Student: What surface of the target does this nanobody cover?

Tutor: A patch of strands and adjoining loops on a YbbR-like domain-containing protein from a Deltaproteobacteria bacterium. All structures and binding outcomes here are computed, with no measurements behind them.

Student: The target is: MEVVVTFEEEQITRQFEQVEVRAKDFKGAYTVSPQSVAIRLSGPKSMVEKLRLTLENVYLNLKGMSAGEHSVALLFNLPPEVKVLEQKPQRFRVRITKPSE

The starting nanobody, our first reference, is: QVQLQESGGGLVQAGGSLRVSCAASGRTSSINDMAWFRQAPGKEREFLAAMTWGGSTYYGDSVRGRFTISRDYAKNSVDLQLDGLRPEDTAVYYCAALTYYSGEYPASYFSYWGQGTQVTVSS

A model of the two together, with the target as the first chain:
């Protein structure tokens, strides 16, 4: 007789209000509107319960973009077990005043 | 308009520590990043550290590991802890603010500056 034991970790949902929106690794100068985003995440309790969203997790990529206005989507760097359930807004108005060299 | 005021400078022996603080007033909601610079006599202003309104931190290479930027929510200030001080750290320490986003912190990007606080490190 073979006994298979399976463990399931509790899944939780967290709402993050007013998460800072800014570019990662961009040397230039810009403005962003809106400057924050509301995000709802779900995932294993061990991954989500104490999660802080930083520039390593949530960012814009402005590399190669010229001066002027752009409509830019957020990028996420999260464990595959963590899902983005909601994001408000989806896109950001970015005005680049000094492109990256 | 944004006004910045530094405090906490003084005279300290080599190897010692100081904490400098920056209080902001006026249109503080317009501040995206706060930064610390220093200027020794005859030298250009040198970037030390910055903190975004969201709490991310950045450090200049020469001070990484010795200086720590932090926010004091009780005092509503952005502070720089100066540890392991050396005579070559003697300078006027300046607080500065950006009202737009940047991925780098040359002094020429900053329009808002405090008056500076003197840090003198004796041997």
């Amino acid at each position: 007789m073979e006994v298979v034991v399976t463990f399931e970790e509790e899944q939780i949902t967290r709402q993050f209000e007013q998460v800072e929106v800014r570019a990662k690794d961009f040397k230039g100068a810009y403005t962003v509107s809106p400057q924050s985003v509301a995000i709802r995440l779900s995932g294993p309790k061990s991954m989500v319960e104490k999660l802080r969203l930083t520039l390593e997790n949530v960012y814009l990529n402005l590399k190669g973009m010229s001066a002027g206005e752009h409509s830019v989507a957020l990028l996420f760097n999260l464990p595959p077990e963590v899902k983005v359930l909601e994001q408000k807004p989806q896109r950001f108005r970015v005005r680049i005043t000094k492109p990256s060299e | 308009q944004v006004q910045l005021q530094e405090s906490g400078g003084g005279l300290v022996q080599a190897g010692g520590s100081l904490r400098v603080s920056c209080a902001a007033s006026g249109r503080t909601s317009s501040i995206n990043d706060m930064a610390w610079f220093r200027q020794a006599p005859g030298k250009e202003r040198e970037f030390l550290a910055a903190m975004t309104w969201g709490g991310s931190t950045y450090y200049g290479d020469s001070v990484r590991g010795r200086f720590t930027i932090s926010r004091d929510y009780a005092k509503n200030s952005v502070d720089l802890q100066l540890d392991g001080l050396r005579p070559e750290d003697t300078a006027v320490y300046y607080c500065a603010a950006l009202t737009y986003y940047s991925g780098e912190y040359p002094a020429s990007y900053f329009s808002y500056w405090g008056q500076g606080t003197q840090v003198t490190v004796s041997s």

Numbering is sequential along each chain, not an antibody scheme. Does the binder gain or lose affinity with G to R at position 54 and E to D at position 104?

Tutor: It loses predicted affinity. CDR2 gains a positive charge and a CDR3 acid shortens, but neither design docks reliably, so contacts cannot explain it.

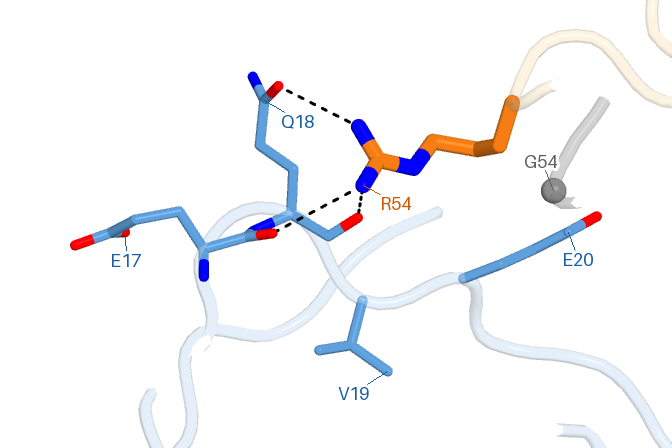
G to R at position 54 near target Q18 and E20, with the old side chain gray, the new orange and target residues blue. In every panel, a dashed line is a polar contact in that particular model; some don't hold up in repeat predictions, and the text doesn't count them.

Student: Do S to D at position 102 and G to D at position 103 leave binding unaffected?

Tutor: No, predicted binding drops. This mutant puts adjacent acids in CDR3 and still has no trustworthy placement.

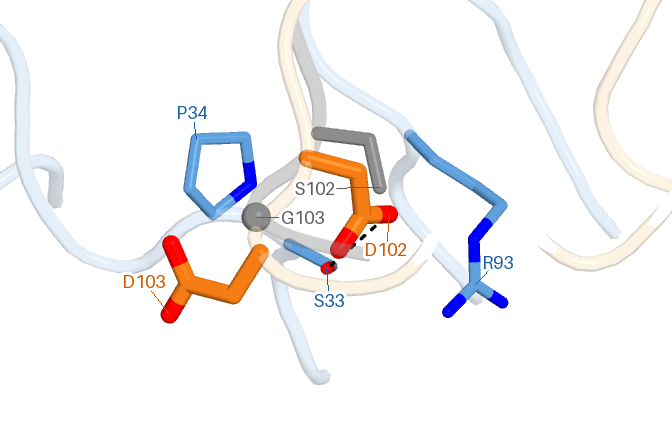
Aspartates at 102 and 103 near target S33, P34 and R93, with the old binder overlaid on the new pose.

Student: Characterise T to I at position 52 with E to M at position 104.

Tutor: Unfavourable: modelled binding suffers. CDR2 and CDR3 become more hydrophobic, and the pose remains uncertain.

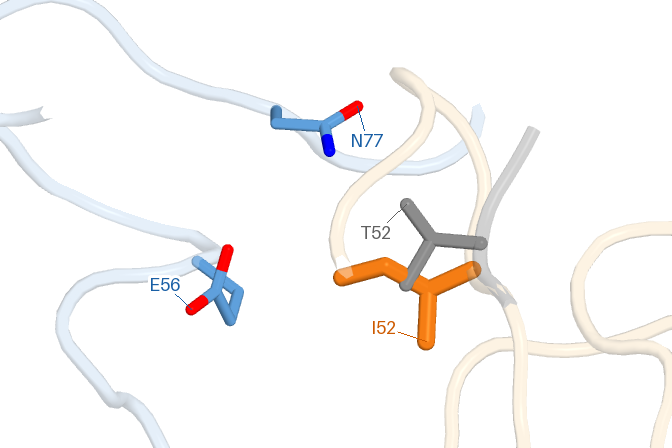
T to I at position 52 near target E56 and N77, with the old binder overlaid.

Student: Would Y to V at position 105 improve on the reference?

Tutor: No, a predicted setback. CDR3 loses an aromatic ring, with no dependable pose to interpret.

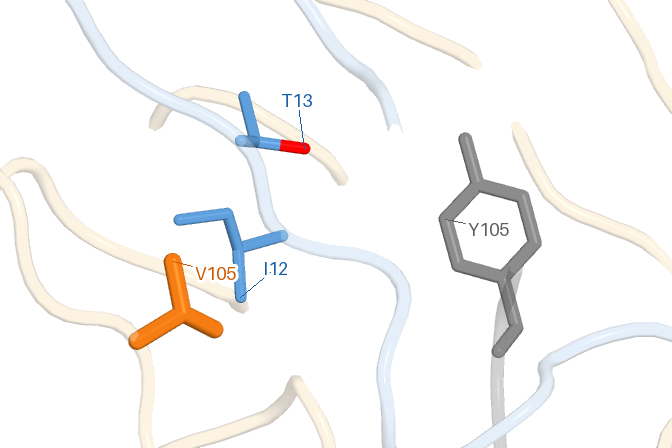
Y to V at position 105 near target I12 and T13, with the old binder overlaid.

Student: Do N to Y at position 32 and Y to M at position 101 make it stick better?

Tutor: Yes, predicted binding improves greatly, and this becomes the reference. A credible pose appears. In CDR1, Y32 hydrogen-bonds to target Q35. In CDR3, M101 rests against target R22 and Y30 and pairs with the Y30 backbone. Flexible methionine may fit where a ring cannot, though either substitution could be responsible.

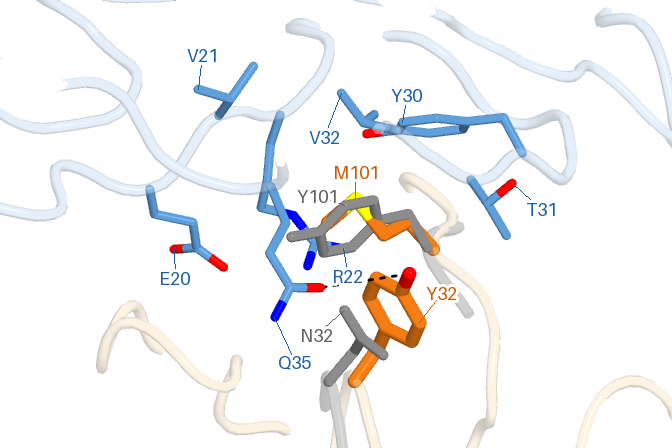
Binder Y32 and M101 replacing asparagine and tyrosine, near target R22, Y30 and Q35.

Student: Evaluate G to A at position 55 with Y to M at position 58: better, worse or equivalent?

Tutor: Equivalent, by prediction, so the reference stays. In CDR2, position 55 makes no lasting contact either way, and methionine loses only Y58's faint brush with target L55.

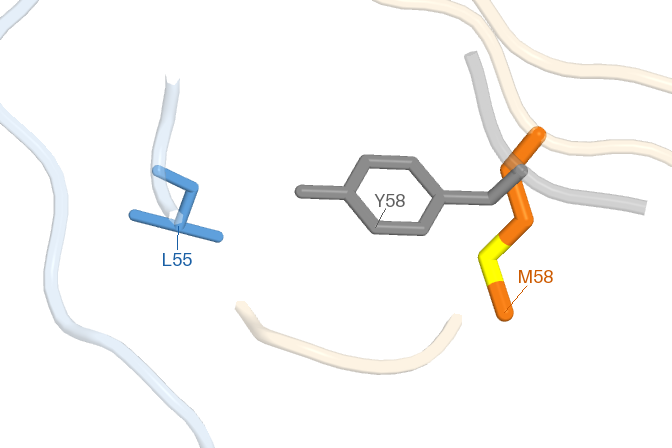
Y to M at position 58, with target L55.

Student: Is affinity gained or lost with S to I at position 102 and E to F at position 104?

Tutor: Much is lost, the prediction says. Binder I102 keeps a backbone bond to target R22 and meets A29, but lacks the hydroxyl that bonds serine to the target's K27 and G28 backbone. F104 lies against target K27 as glutamate does, while binder Y109 loses its bond there. The missing hydrogen bonds probably matter.

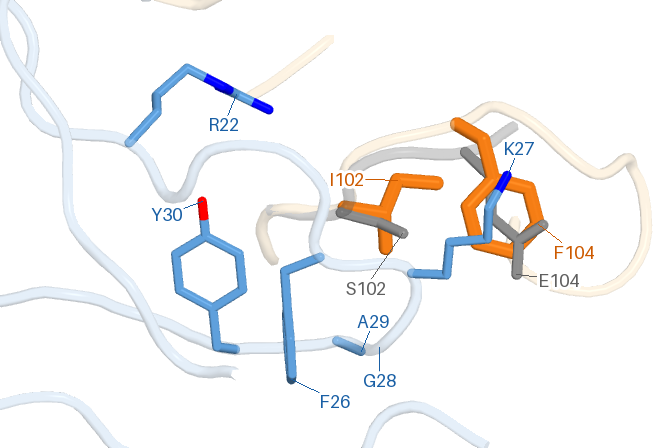
Isoleucine at 102 and phenylalanine at 104, near target R22, K27, G28 and A29.

Student: Is binding unaffected by Y to L at position 100 with G to A at position 103?

Tutor: No, it is predicted to rise, giving a new reference. Binder L100 covers target A29 as tyrosine does. A103 keeps the backbone pairing with target F26 and adds packing against D25, F26 and K27, suggesting its methyl fills a small space. Binder Y32 also gains a bond to the target's V32 backbone, while binder D33 nears the like-charged target E20. Neither substitution is tested alone.

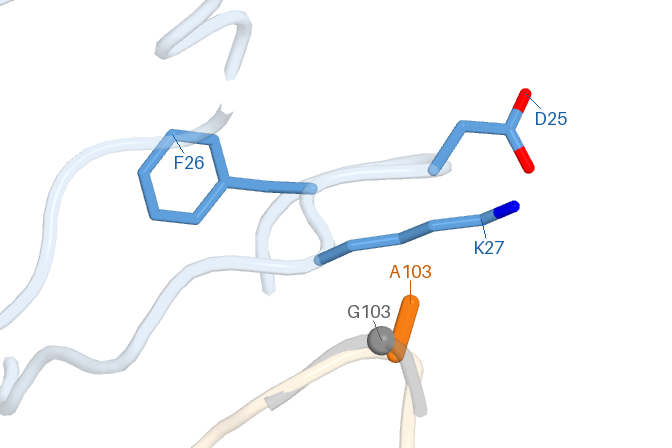
G to A at position 103, with target D25, F26 and K27.

Student: What is the effect of L to R at position 100 with S to V at position 102?

Tutor: Very unfavourable in the prediction, and the pose becomes unreliable. A charge replaces the leucine against target A29, and valine cannot make serine's side-chain hydrogen bonds. Either could hurt.

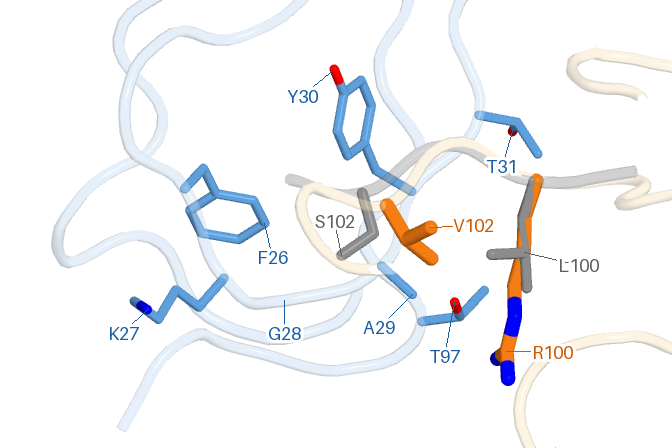
Arginine at 100 and valine at 102, near target K27, G28 and A29.

Student: Would A to I at position 103 be an improvement?

Tutor: No, a large predicted setback. Isoleucine still touches target F26 and K27, but loses D25 and the F26 backbone pairing. Binder L100, S102 and E104 each lose a contact too, so the branched bulk seems to push CDR3 out of place.

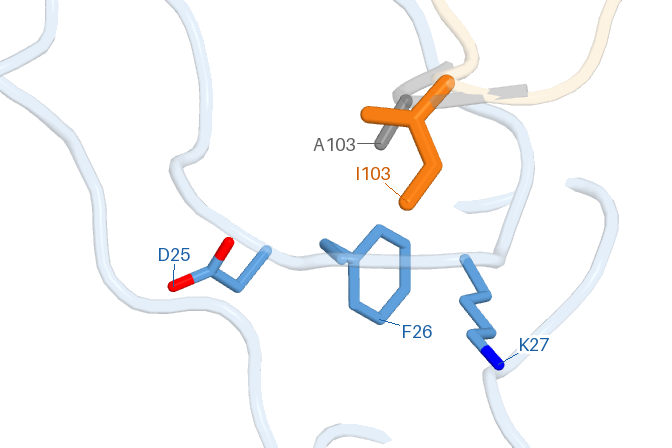
A to I at position 103, with target D25, F26 and K27.

Student: Does it stick better with D to S at position 33 and A to H at position 103?

Tutor: No, computed binding is far worse, with no reliable placement. Serine gives up binder D33's salt bridge to target R22, and histidine may crowd the target loop around F26.

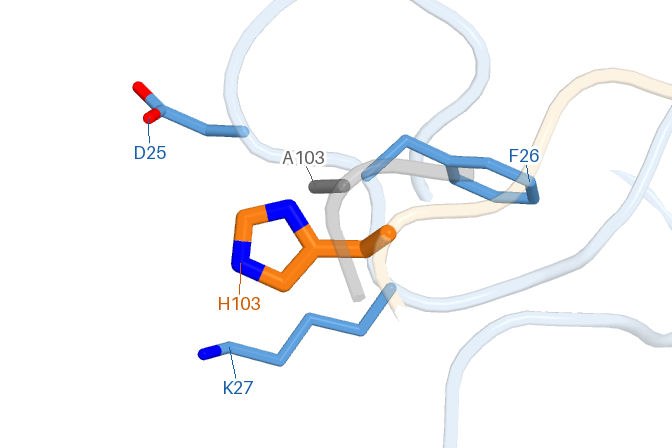
A to H at position 103, with target D25, F26 and K27.

Student: Is E to R at position 104 better, worse or equivalent?

Tutor: Equivalent in predicted binding, so glutamate stays. Arginine still lies against target K27 and adds a hydrogen bond to its backbone. Charge seems to matter little here.

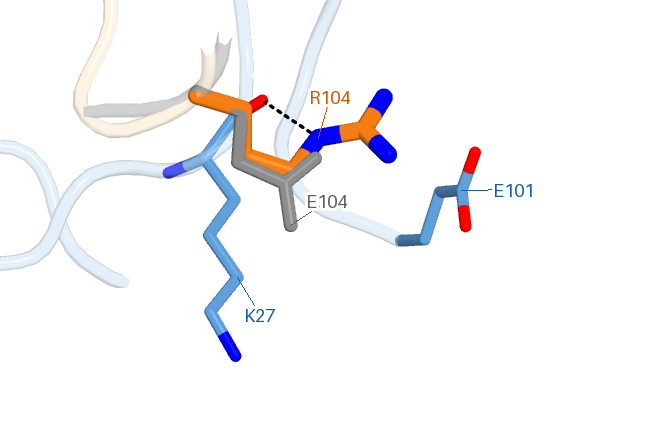
E to R at position 104, with target K27 and E101.

Student: Do M to V at position 101 and S to G at position 102 gain or lose affinity?

Tutor: They lose a great deal of predicted affinity, and the pose turns uncertain. Valine probably lacks methionine's reach across target R22, Y30 and V32, while glycine has no hydroxyl to offer the target backbone.

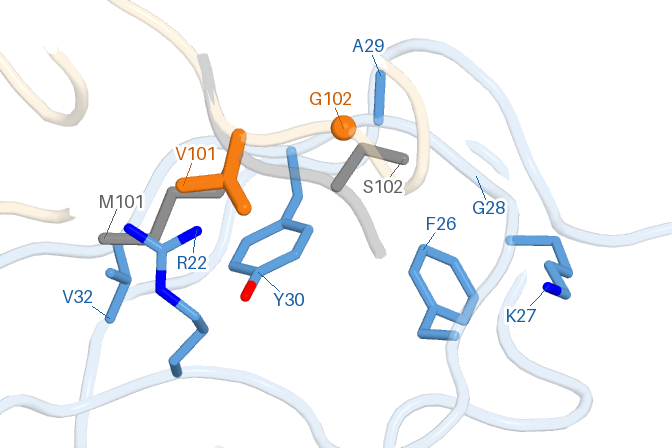
Valine at 101 and glycine at 102, near target R22, K27, G28 and Y30.

Student: Would Y to Q at position 32 and A to L at position 103 leave binding unchanged?

Tutor: No, modelled binding falls sharply. Binder Q32 hydrogen-bonds to target Q35 but loses tyrosine's contacts with T31 and V32. L103 touches target D25 and F26 without the backbone pairing, and binder S102 and Y109 lose their bonds to target K27. Bulk at 103 is again a suspect.

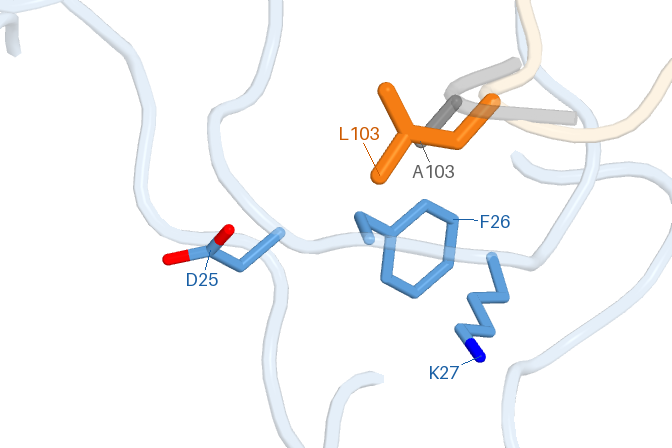
A to L at position 103, with target D25, F26 and K27.

Student: Characterise D to N at position 33 with T to I at position 52.

Tutor: Strongly unfavourable for predicted binding, leaving no dependable pose. Asparagine lacks the charge for the salt bridge to target R22, and isoleucine lacks threonine's hydroxyl for bonding to target E20. Their effects cannot be separated.

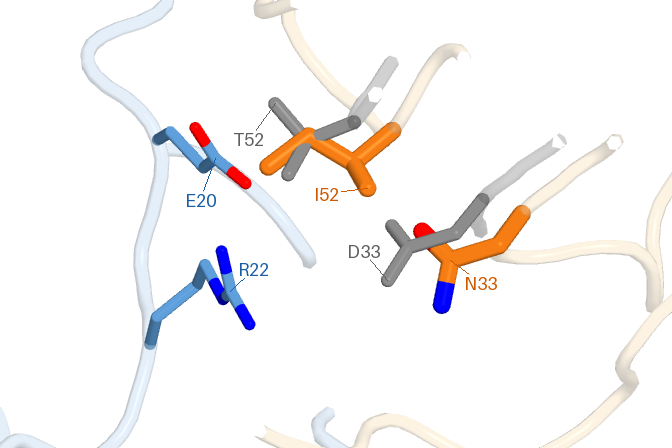
Asparagine at 33 and isoleucine at 52, near target E20 and R22.

Student: Would Y to S at position 32 with E to Q at position 104 improve things?

Tutor: No, it is a predicted sideways move, and the reference stays. Serine loses tyrosine's contacts with target T31, V32 and Q35, while glutamine keeps touching target K27 and bonds to its backbone. The tyrosine may be dispensable, unless glutamine compensates.

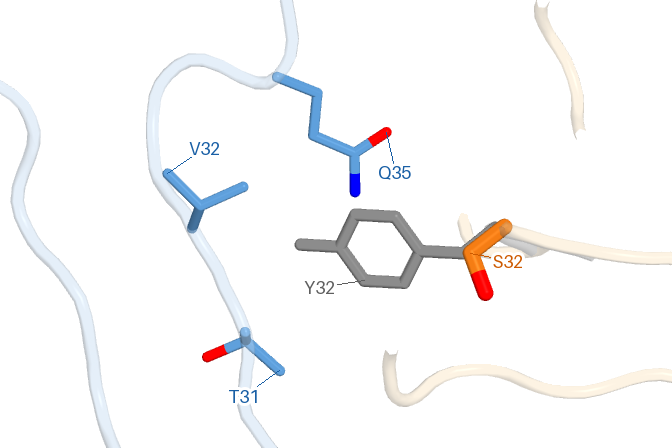
Y to S at position 32, with target T31, V32 and Q35.

Student: Do S to D at position 56 and S to T at position 102 help it stick?

Tutor: No, expected binding is worse. In CDR2, S56 only grazes target E20, whereas aspartate forms a salt bridge with target R52 but risks repelling E20. Binder W53 gains a bond to E20. T102 keeps serine's hydrogen bonds, yet binder A103 and Y109 lose contacts with target K27, perhaps because of the added methyl.

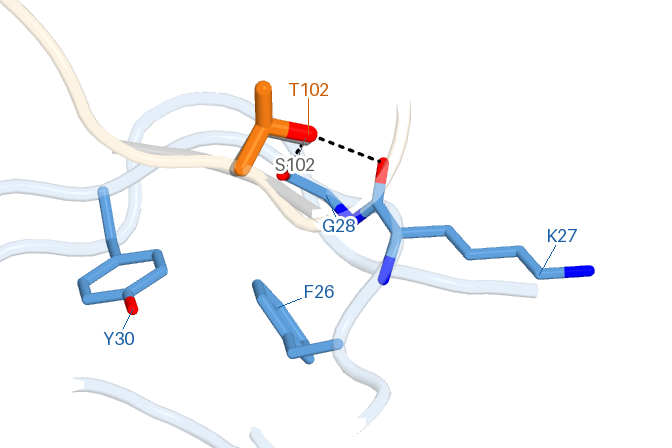
S to T at position 102, with target F26, K27, G28 and Y30.

Student: Evaluate L to R at position 98.

Tutor: A better binder by prediction, and the new reference. In CDR3, leucine makes no lasting contact, while arginine sits near target R22, a like charge. Binder M101 gains packing against target T31, but S102 loses its backbone bond to target R22, and A103 its contact with target K27. These contacts do not readily explain the gain.

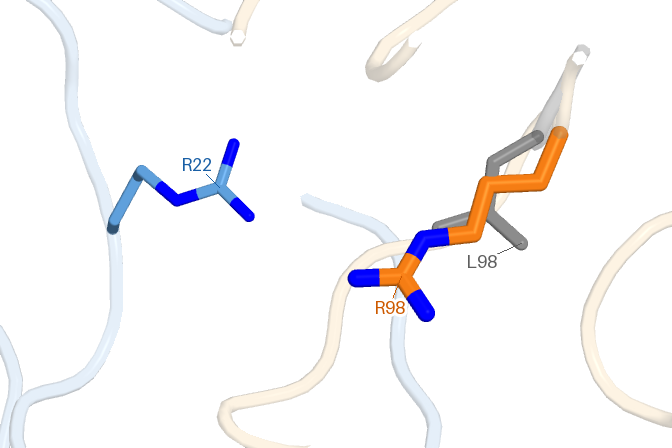
L to R at position 98, with target R22.

Student: Does a mutant with M to Y at position 101 and A to P at position 103 gain or lose affinity?

Tutor: It loses heavily in predicted affinity, and no longer docks convincingly. Tyrosine may not fit methionine's place against target R22 and Y30 through V32, and proline has no backbone NH to donate to target F26.

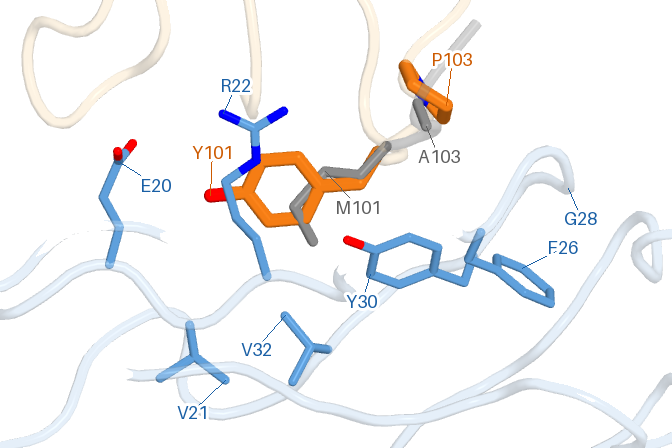
Tyrosine at 101 and proline at 103, near target R22, F26 and Y30.

Student: Which design is best overall?

Tutor: The one carrying Y32, R98, L100, M101 and A103. It has a confidently modelled interface and is predicted to bind far better than the start.

Its sequence is: QVQLQESGGGLVQAGGSLRVSCAASGRTSSIYDMAWFRQAPGKEREFLAAMTWGGSTYYGDSVRGRFTISRDYAKNSVDLQLDGLRPEDTAVYYCAARTLMSAEYPASYFSYWGQGTQVTVSS

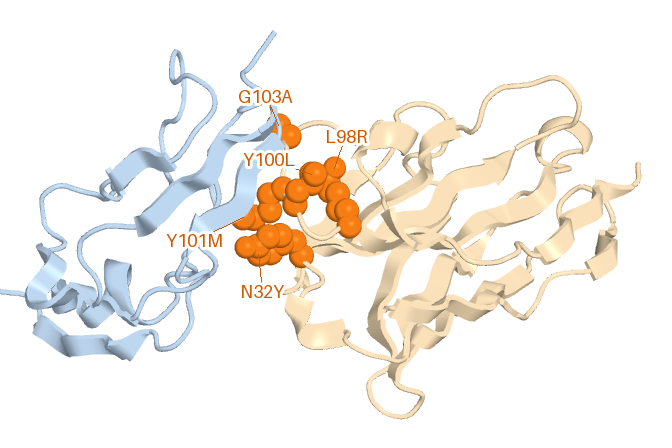
The final complex, target pale blue and binder pale orange, with substituted side chains as orange spheres.

Student: What does this target want from a binder?

Tutor: The predictions favour a CDR3 that hydrogen-bonds to the target's backbone: flexible, hydrophobic methionine at 101 against target Y30, serine's small hydroxyl at 102 for target K27 and G28, and compact alanine at 103 pairing with target F26. Binder L100 and Y109 cover target A29. Alongside, they favour an acid at 33 for target R22, a hydroxyl at 52 for target E20, which binder W53 and G54 also engage, and, for unclear reasons, arginine at 98.

Binder positions 55, 58, 104 and perhaps 32 look more forgiving. The predictions argue most directly against bulk at 103 and, from paired substitutions, against replacing M101 or S102, or removing the charge at 33 and hydroxyl at 52 together.